The target was a bacterial Rieske domain-containing protein.

Target sequence: MARCEVCGNEYDKAFTVEMAGERHVFDSFECAIHAVAPRCAHCGCRVIGHGVEKDGVIFCCAHCAAQEGVEQLKDRV

Starting antibody Fv: VH: QVQLVQSGAEVKKPGASVKVSCKASGYTFTGYDIHWVRQAPGQGLEWMGYIQPKKGIAKYNEKFKGKATMTSDTSASTAYMELSSLRSDDTAVYYCARNKVNGYLFPYWGQGTTVTVSS VL: DIVMTQSPSTLSASVGDRVTITCKASQSIGIYLAWYQQKPGKAPKLLISYASALQSGVPSRFSGSGSGTEFTLTISSLQPDDFATYFCQQTLPLPLTFGQGTKLEIK

The predicted pose of the binder on its target:
Amino acid sequence: MARCEVCGNEYDKAFTVEMAGERHVFDSFECAIHAVAPRCAHCGCRVIGHGVEKDGVIFCCAHCAAQEGVEQLKDRV
Amino acid sequence: QVQLVQSGAEVKKPGASVKVSCKASGYTFTGYDIHWVRQAPGQGLEWMGYIQPKKGIAKYNEKFKGKATMTSDTSASTAYMELSSLRSDDTAVYYCARNKVNGYLFPYWGQGTTVTVSS
Amino acid sequence: DIVMTQSPSTLSASVGDRVTITCKASQSIGIYLAWYQQKPGKAPKLLISYASALQSGVPSRFSGSGSGTEFTLTISSLQPDDFATYFCQQTLPLPLTFGQGTKLEIK
């Protein structure tokens, strides 16, 4: 049994995410997204997929990047 | 153990500047941001902005643009905030705080630095 | 900017009392609200994140509830160590904003 960082629920199927050298425990991917998912620099949404990146700035898609003047991006794979 | 240790109290005259330091330990300095929060005497807490040590990028509360300059020295694991053109209403305790990753929650705070501006 | 309004500004209570502090946001912030405790001369201490999640090492007599625009911090049975000032903070958009604080005093 481990306790979710976001909702406080104890759950025997809780999982751990390690980010930047620290552990975070969640009981659902929805809770994990609330806590640790990056935000799009243009629209503010949580980035669940790979997104696109320029100089450490993350966008949810090439369209949002273009709205901030960032062009010729591709998905990183 | 994450720890933030701030520089000591400062007494300044109006028009001077001051640079407050915040030395971090117990974690990877470039993995997190350092935020600055002020508290005037008898008042609440006011967010001033942050520095991202990894990229050297600062983001300011609009209210403090031109007043505060936030920087970091990655090799010293230290963040700095400089306040310029001090006025008496800049008298406050200034805290540094470290966030959780990709979040604006502050589980770790420095002890505070009192800056007093008096003529 | 999102304005965070706390009530009451000052609360007098006795050891063993149940107290409730309220925080209102000027627009919906979902669950993105934190509560801090601050004692004189000390830095704030994070108590509750995401409106209701108790931080590690915080006594279970503290609880938080609410979502959207109205939030409460409850202390079920006050202890001497709980007399302090409490702040709420919205953690959603920049600029980050705090409530003005609620001073909890011994009656």

All structures and binding effects described here were predicted by computation, and none was measured in an experiment.

## Round 1: HC 32, LC 32 and LC 52

Heavy-chain (HC) p.Tyr32Trp, with light-chain (LC) p.Tyr32Leu and p.Ser52Ala (each chain numbered sequentially), was predicted to destabilize the complex greatly. The starting design remained the parent, the best design so far.

In the parent, HC Tyr32 lay against target Ala20 and Glu22, hydrogen-bonding to the Ala20 backbone and to Glu22. LC Tyr32 packed against and hydrogen-bonded to target His34, while LC Ser52 only grazed target Cys7. The variant could not be placed reliably. Losing the tyrosine hydroxyls may have mattered, but no single substitution could be blamed.

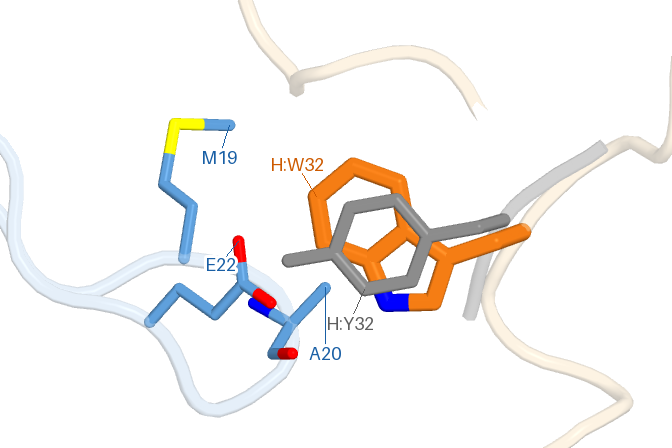
HC p.Tyr32Trp overlaid on the parent's pose near target Met19, Ala20 and Glu22, with the old side chain gray, the new one orange and target residues blue. Throughout, dashed lines are the polar contacts of just the one model drawn; the discussion ignores those that don't recur across predictions.

## Round 2: HC 57

With HC p.Ile57Phe in CDR-H2, predicted affinity increased, and the variant became the parent.

Isoleucine had made no consistent contact, whereas phenylalanine packed against target Ala41, Val57, Phe59 and Glu68. The larger ring probably reached a mostly nonpolar patch that isoleucine could not. Its neighbors also engaged: HC Tyr50 hydrogen-bonded to the target Ala41 backbone, HC Lys55 met target Val57, and HC Lys59 hydrogen-bonded to target His42.

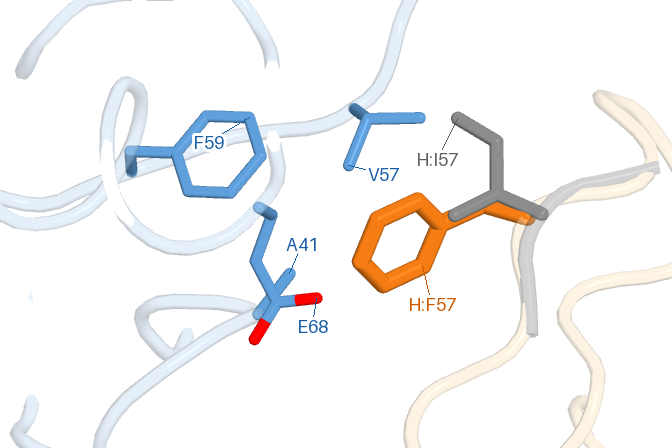
HC p.Ile57Phe with target Ala41, Val57, Phe59 and Glu68, the old binder overlaid on the new pose.

## Round 3: HC 57, LC 32 and LC 91

The combination of HC p.Phe57Ile, LC p.Tyr32Gln and LC p.Thr91Tyr was far inferior by the score and was dropped.

It removed the ring at HC 57, replaced the tyrosine on target His34, and enlarged LC Thr91, whose backbone had hydrogen-bonded to target Arg39. No dependable pose emerged. Reversing round 2 presumably explained part of the loss, with the LC substitutions adding to it.

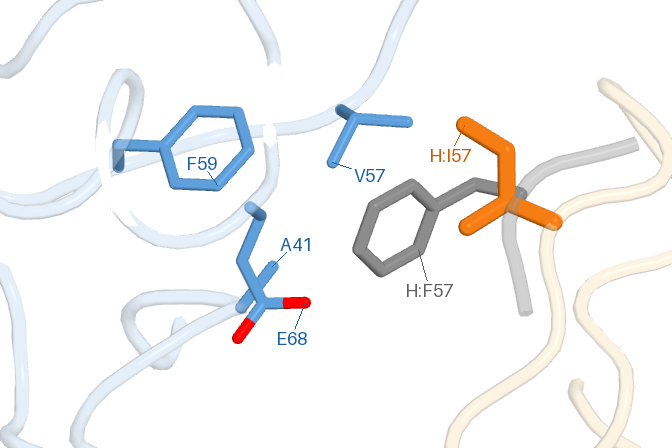
HC p.Phe57Ile beside target Ala41, Val57, Phe59 and Glu68.

## Round 4: HC 98

HC p.Arg98Ser in CDR-H3 decreased predicted affinity, so the parent was kept.

Arginine had formed a salt bridge with target Glu22, and the short serine made no lasting contact. HC Lys100 switched its salt bridge from target Glu5 to Glu22, while HC Tyr32 lost its hold on target Ala20. Both basic side chains appeared necessary to serve both glutamates.

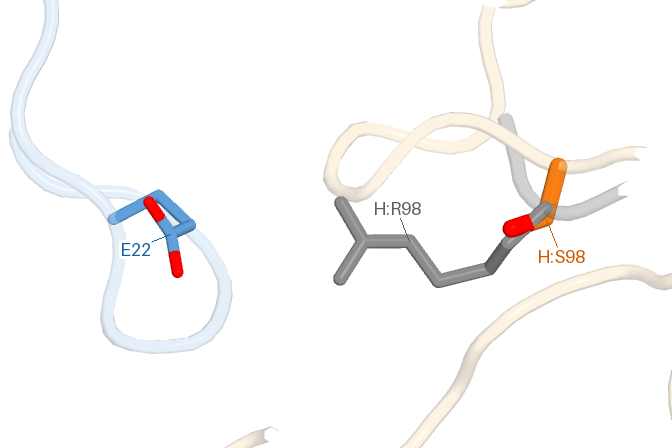
HC p.Arg98Ser beside target Glu22.

## Round 5: HC 59, HC 104 and LC 32

Together, HC p.Lys59His, HC p.Tyr104Glu and LC p.Tyr32Trp were predicted to destabilize the complex severely, and none was retained.

HC Lys59 had hydrogen-bonded to target His42 and paired with target Glu68. HC Tyr104 had rested on target Arg39 and Gly44, and LC Tyr32 on target His34. The variant had no trustworthy pose. A shorter, mostly neutral histidine would hardly preserve the salt bridge, but lost packing at HC 104 or added bulk at LC 32 could also have been responsible.

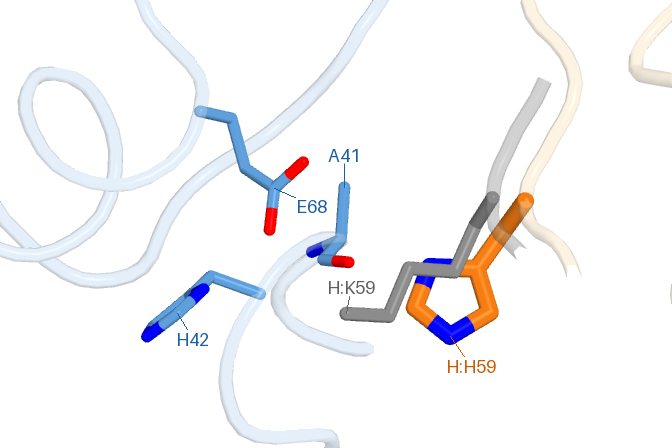
HC p.Lys59His near target Ala41, His42 and Glu68.

## Round 6: HC 57

Predicted affinity decreased sharply with HC p.Phe57Glu, and phenylalanine stayed.

The variant's binding position was uncertain. Glutamate probably failed both to cover target Ala41, Val57 and Phe59 as the ring had and to tolerate the like charge of target Glu68.

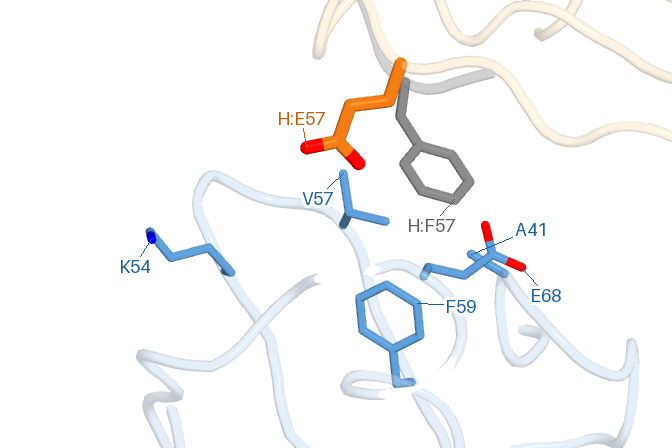
HC p.Phe57Glu overlaid on the parent's pose, with target Ala41, Lys54, Val57, Phe59 and Glu68.

## Round 7: LC 32

LC p.Tyr32Ser in CDR-L1 left predicted affinity about the same and was not adopted.

Tyrosine's packing and hydrogen bond with target His34 gave way to a glancing contact. Meanwhile, LC Tyr50 gained packing on that histidine and a hydrogen bond to target Glu5, and HC Val101 reached target Val36. These gains may have compensated, and the ring at LC 32 appeared dispensable.

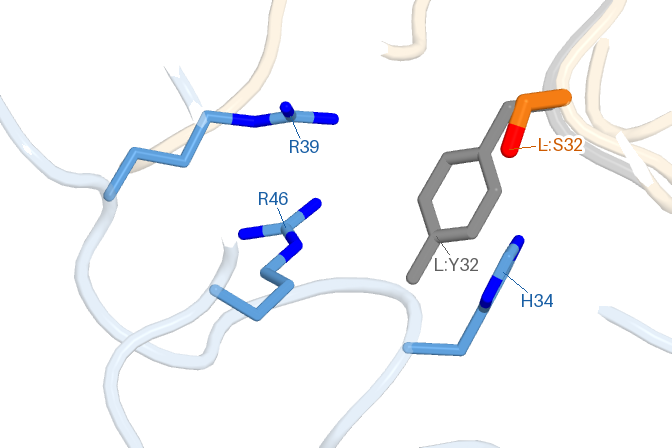
LC p.Tyr32Ser near target His34, Arg39 and Arg46.

## Round 8: LC 50

LC p.Tyr50Asp in CDR-L2 was roughly level with the parent by the score, and the parent stood.

Tyrosine had covered target Glu5, Val6 and Ala35. Aspartate kept the Val6 contact and hydrogen-bonded to target His34, whose backbone also gained a bond from LC Tyr32. HC Val101 again met target Val36. The new contacts seemed to offset the lost packing.

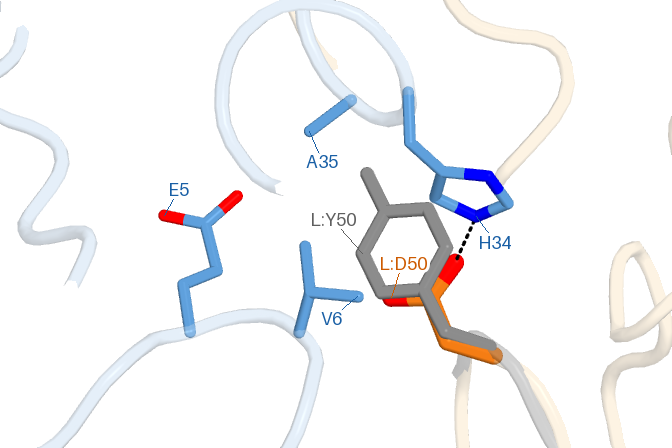
LC p.Tyr50Asp with target Glu5, Val6, His34 and Ala35.

## Round 9: HC 101

HC p.Val101Ile in CDR-H3 made little difference to predicted stability, so valine remained.

Isoleucine preserved the packing against target Met19 and His24 and extended it to target Val36. The site apparently had room for an extra methylene group without rewarding it.

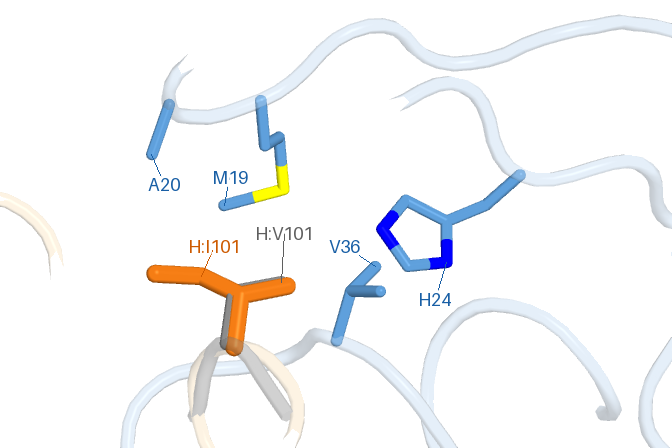
HC p.Val101Ile among target Met19, Ala20, His24 and Val36.

## Round 10: HC 102

HC p.Asn102Val in CDR-H3 was predicted to destabilize the complex strongly and was rejected.

Asparagine had hydrogen-bonded to the target Val36 backbone and packed along target Val36, Ala37 and Pro38, while its own backbone bonded to target Arg39 and Arg46. Valine yielded no reliable pose. Its side chain cannot form hydrogen bonds, and branching close to the backbone may also have distorted the loop.

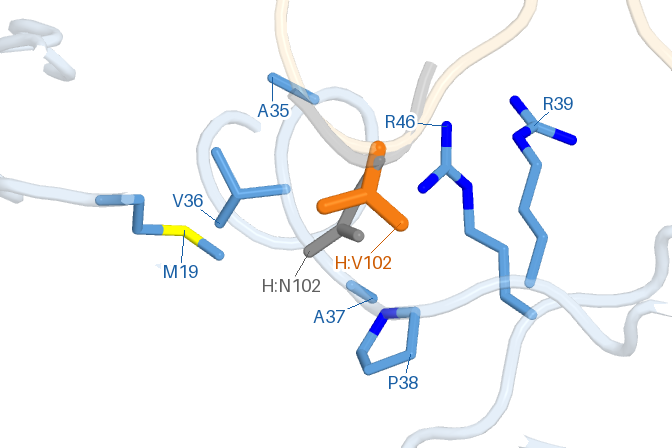
HC p.Asn102Val with target Met19, Ala35 through Arg39, and Arg46.

## Round 11: HC 55

HC p.Lys55His in CDR-H2 was superior by the score and joined HC Phe57 in the parent.

Lysine had simply lain against target Asp55, Gly56 and Val57. Histidine kept the Gly56 and Val57 packing and hydrogen-bonded to the backbone of target Asp55 and Gly56. A compact polar ring probably suited this loop backbone better than a flexible charged chain.

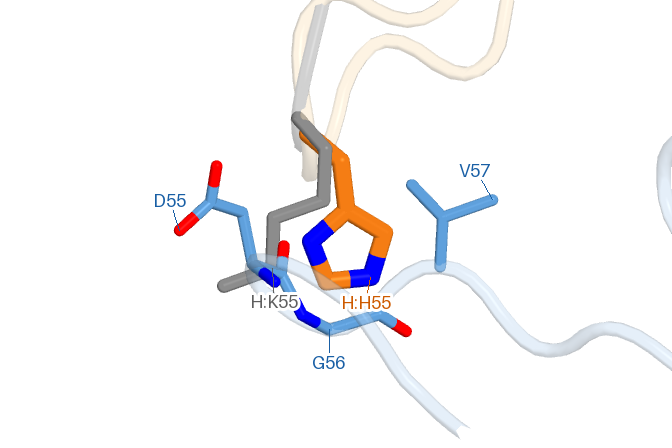
HC p.Lys55His beside target Asp55, Gly56 and Val57.

## Round 12: LC 50, 52 and 92

When LC p.Tyr50Asp, p.Ser52Asn and p.Leu92Asp were combined, predicted affinity decreased, leaving the parent unchanged.

LC Asp50 again traded some packing for a hydrogen bond to target His34, and LC Asn52 stayed peripheral. LC Asp92 formed salt bridges with target Arg39 and Arg46, replacing leucine's backbone bond to Arg39. However, HC Tyr50 lost its bond to target Ala41, HC Phe57 its packing on target Phe59, and HC Asn102 its backbone bond to target Arg46. These HC losses may have outweighed the new charge pairs, although their source was not isolated.

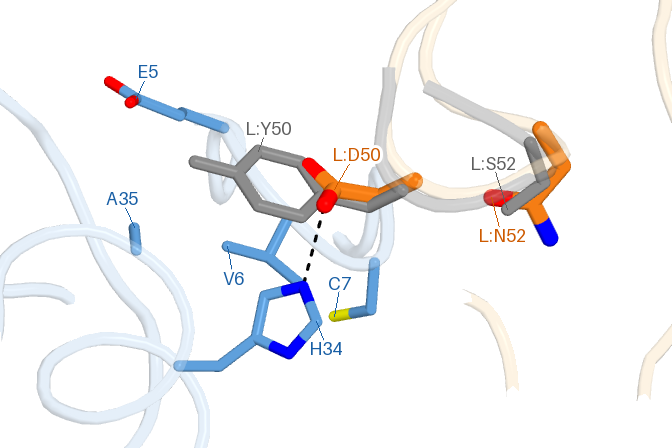
LC p.Tyr50Asp and p.Ser52Asn near target Glu5, Val6, Cys7, His34 and Ala35.

## Round 13: HC 57

HC p.Phe57Pro was far inferior by the score and was discarded.

The complex could not be modelled with confidence. Proline probably could not span the patch formed by target Ala41, Val57, Phe59 and Glu68, and its constrained backbone may have reshaped CDR-H2.

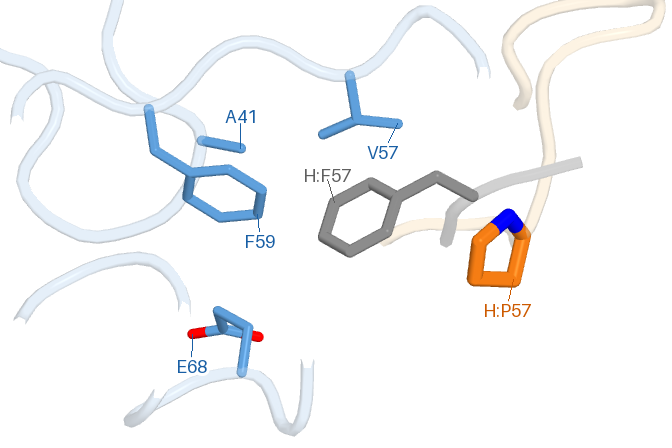
HC p.Phe57Pro with target Ala41, Val57, Phe59 and Glu68.

## Round 14: LC 93

Predicted affinity was essentially unchanged by LC p.Pro93Leu in CDR-L3, and the parent was retained.

Proline had only brushed target Cys43, whereas leucine packed against target Cys45. That added contact brought no evident benefit alone.

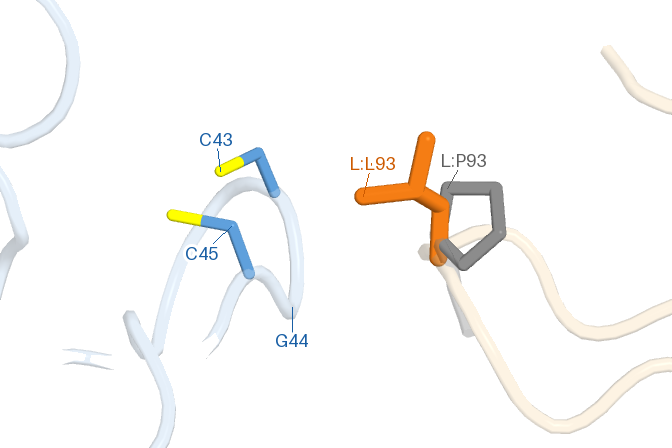
LC p.Pro93Leu beside target Cys43, Gly44 and Cys45.

## Round 15: LC 32, 92 and 93

LC p.Tyr32Asp, p.Leu92Asp and p.Pro93Leu were jointly predicted to stabilize the complex greatly, and all were carried forward.

LC Asp32 gave up tyrosine's packing on target His34 but kept a hydrogen bond to it and added a salt bridge with target Arg46. LC Asp92 retained the backbone bond to target Arg39, and LC Leu93 reached target Cys45. LC Tyr50 gained packing on target His34, although HC Tyr50 lost its bond to target Ala41 and HC Asn102 its backbone bonds to the target arginines.

Negative charge near those arginines was a plausible cause of the gain. Credit nevertheless belonged to the set, since neither aspartate was tested alone and the leucine alone had been neutral.

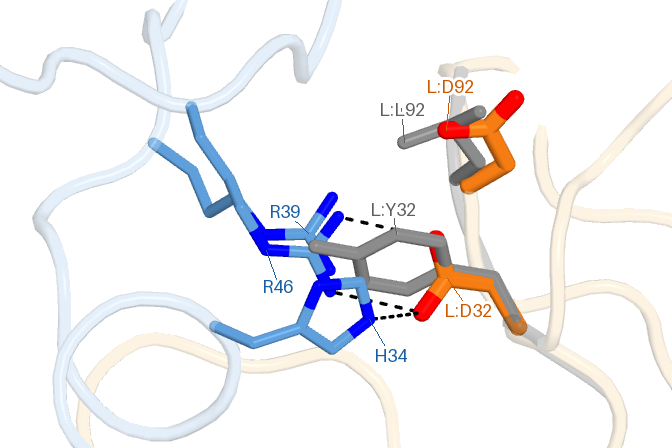
LC p.Tyr32Asp and p.Leu92Asp with target His34, Arg39 and Arg46.

## Round 16: HC 55, HC 102 and LC 50

With HC p.His55Asn, HC p.Asn102Ile and LC p.Tyr50Glu, predicted affinity decreased steeply, and the parent stood.

Of histidine's contacts, HC Asn55 kept only the bond to the target Gly56 backbone. HC Ile102 packed against target Met19, Val36 and Pro38 but lacked the hydrogen bond to the Val36 backbone. LC Glu50 still touched target Val6 and His34 but lost Glu5 and Ala35. The result echoed round 10 in suggesting a need for the amide at HC 102, though any of the substitutions could have contributed.

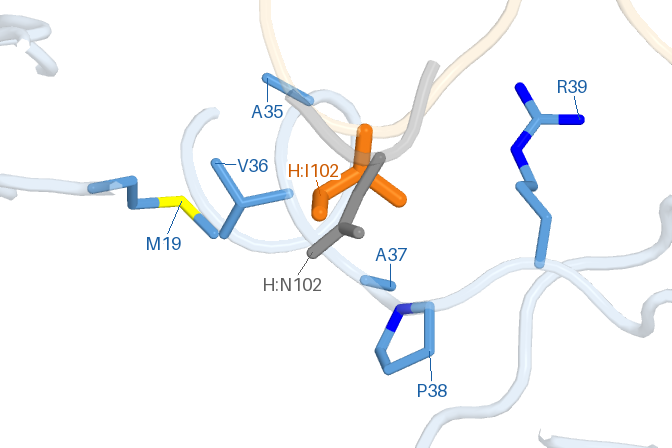
HC p.Asn102Ile with target Met19 and Ala35 through Arg39.

## The resulting design and the target's preferences

The round 15 design was the best overall, far superior to the start by the score and with a confidently predicted interface. It carried HC p.Lys55His and p.Ile57Phe, with LC p.Tyr32Asp, p.Leu92Asp and p.Pro93Leu.

Its sequence: VH: QVQLVQSGAEVKKPGASVKVSCKASGYTFTGYDIHWVRQAPGQGLEWMGYIQPKHGFAKYNEKFKGKATMTSDTSASTAYMELSSLRSDDTAVYYCARNKVNGYLFPYWGQGTTVTVSS VL: DIVMTQSPSTLSASVGDRVTITCKASQSIGIDLAWYQQKPGKAPKLLISYASALQSGVPSRFSGSGSGTEFTLTISSLQPDDFATYFCQQTDLLPLTFGQGTKLEIK

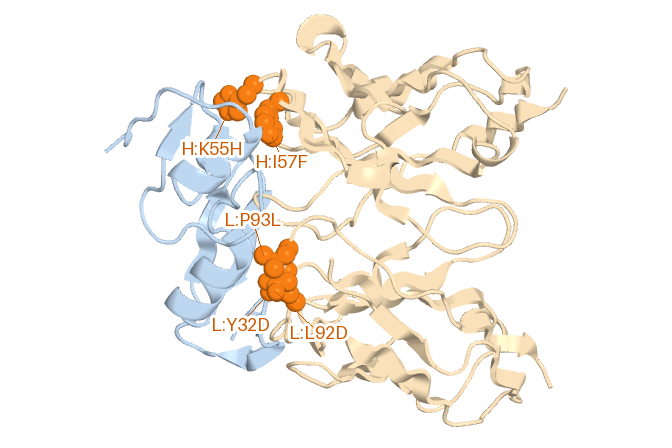
The whole final complex, with the target pale blue, the binder pale orange and side chains that differ from the start as orange spheres.

In CDR-H2, the predictions favored an aromatic ring at HC 57 for the patch around target Val57 and Phe59, and histidine at HC 55 for the adjoining backbone. In CDR-H3, they favored arginine at HC 98 for target Glu22 and asparagine at HC 102 for the target Val36 backbone. HC Tyr32, Lys59, Lys100 and Tyr104 also supported the modelled interface but were never varied alone.

On the LC, the predictions favored aspartates at 32 and 92, facing target His34, Arg39 and Arg46, in combination with leucine at 93. Serine at LC 32, aspartate at LC 50 and isoleucine at HC 101 were each tolerated without gain.

The predictions argued against glutamate, proline or isoleucine at HC 57, serine at HC 98 and branched nonpolar side chains at HC 102. They also cautioned against judging a variant by its new salt bridges without checking what the rest of the interface had lost.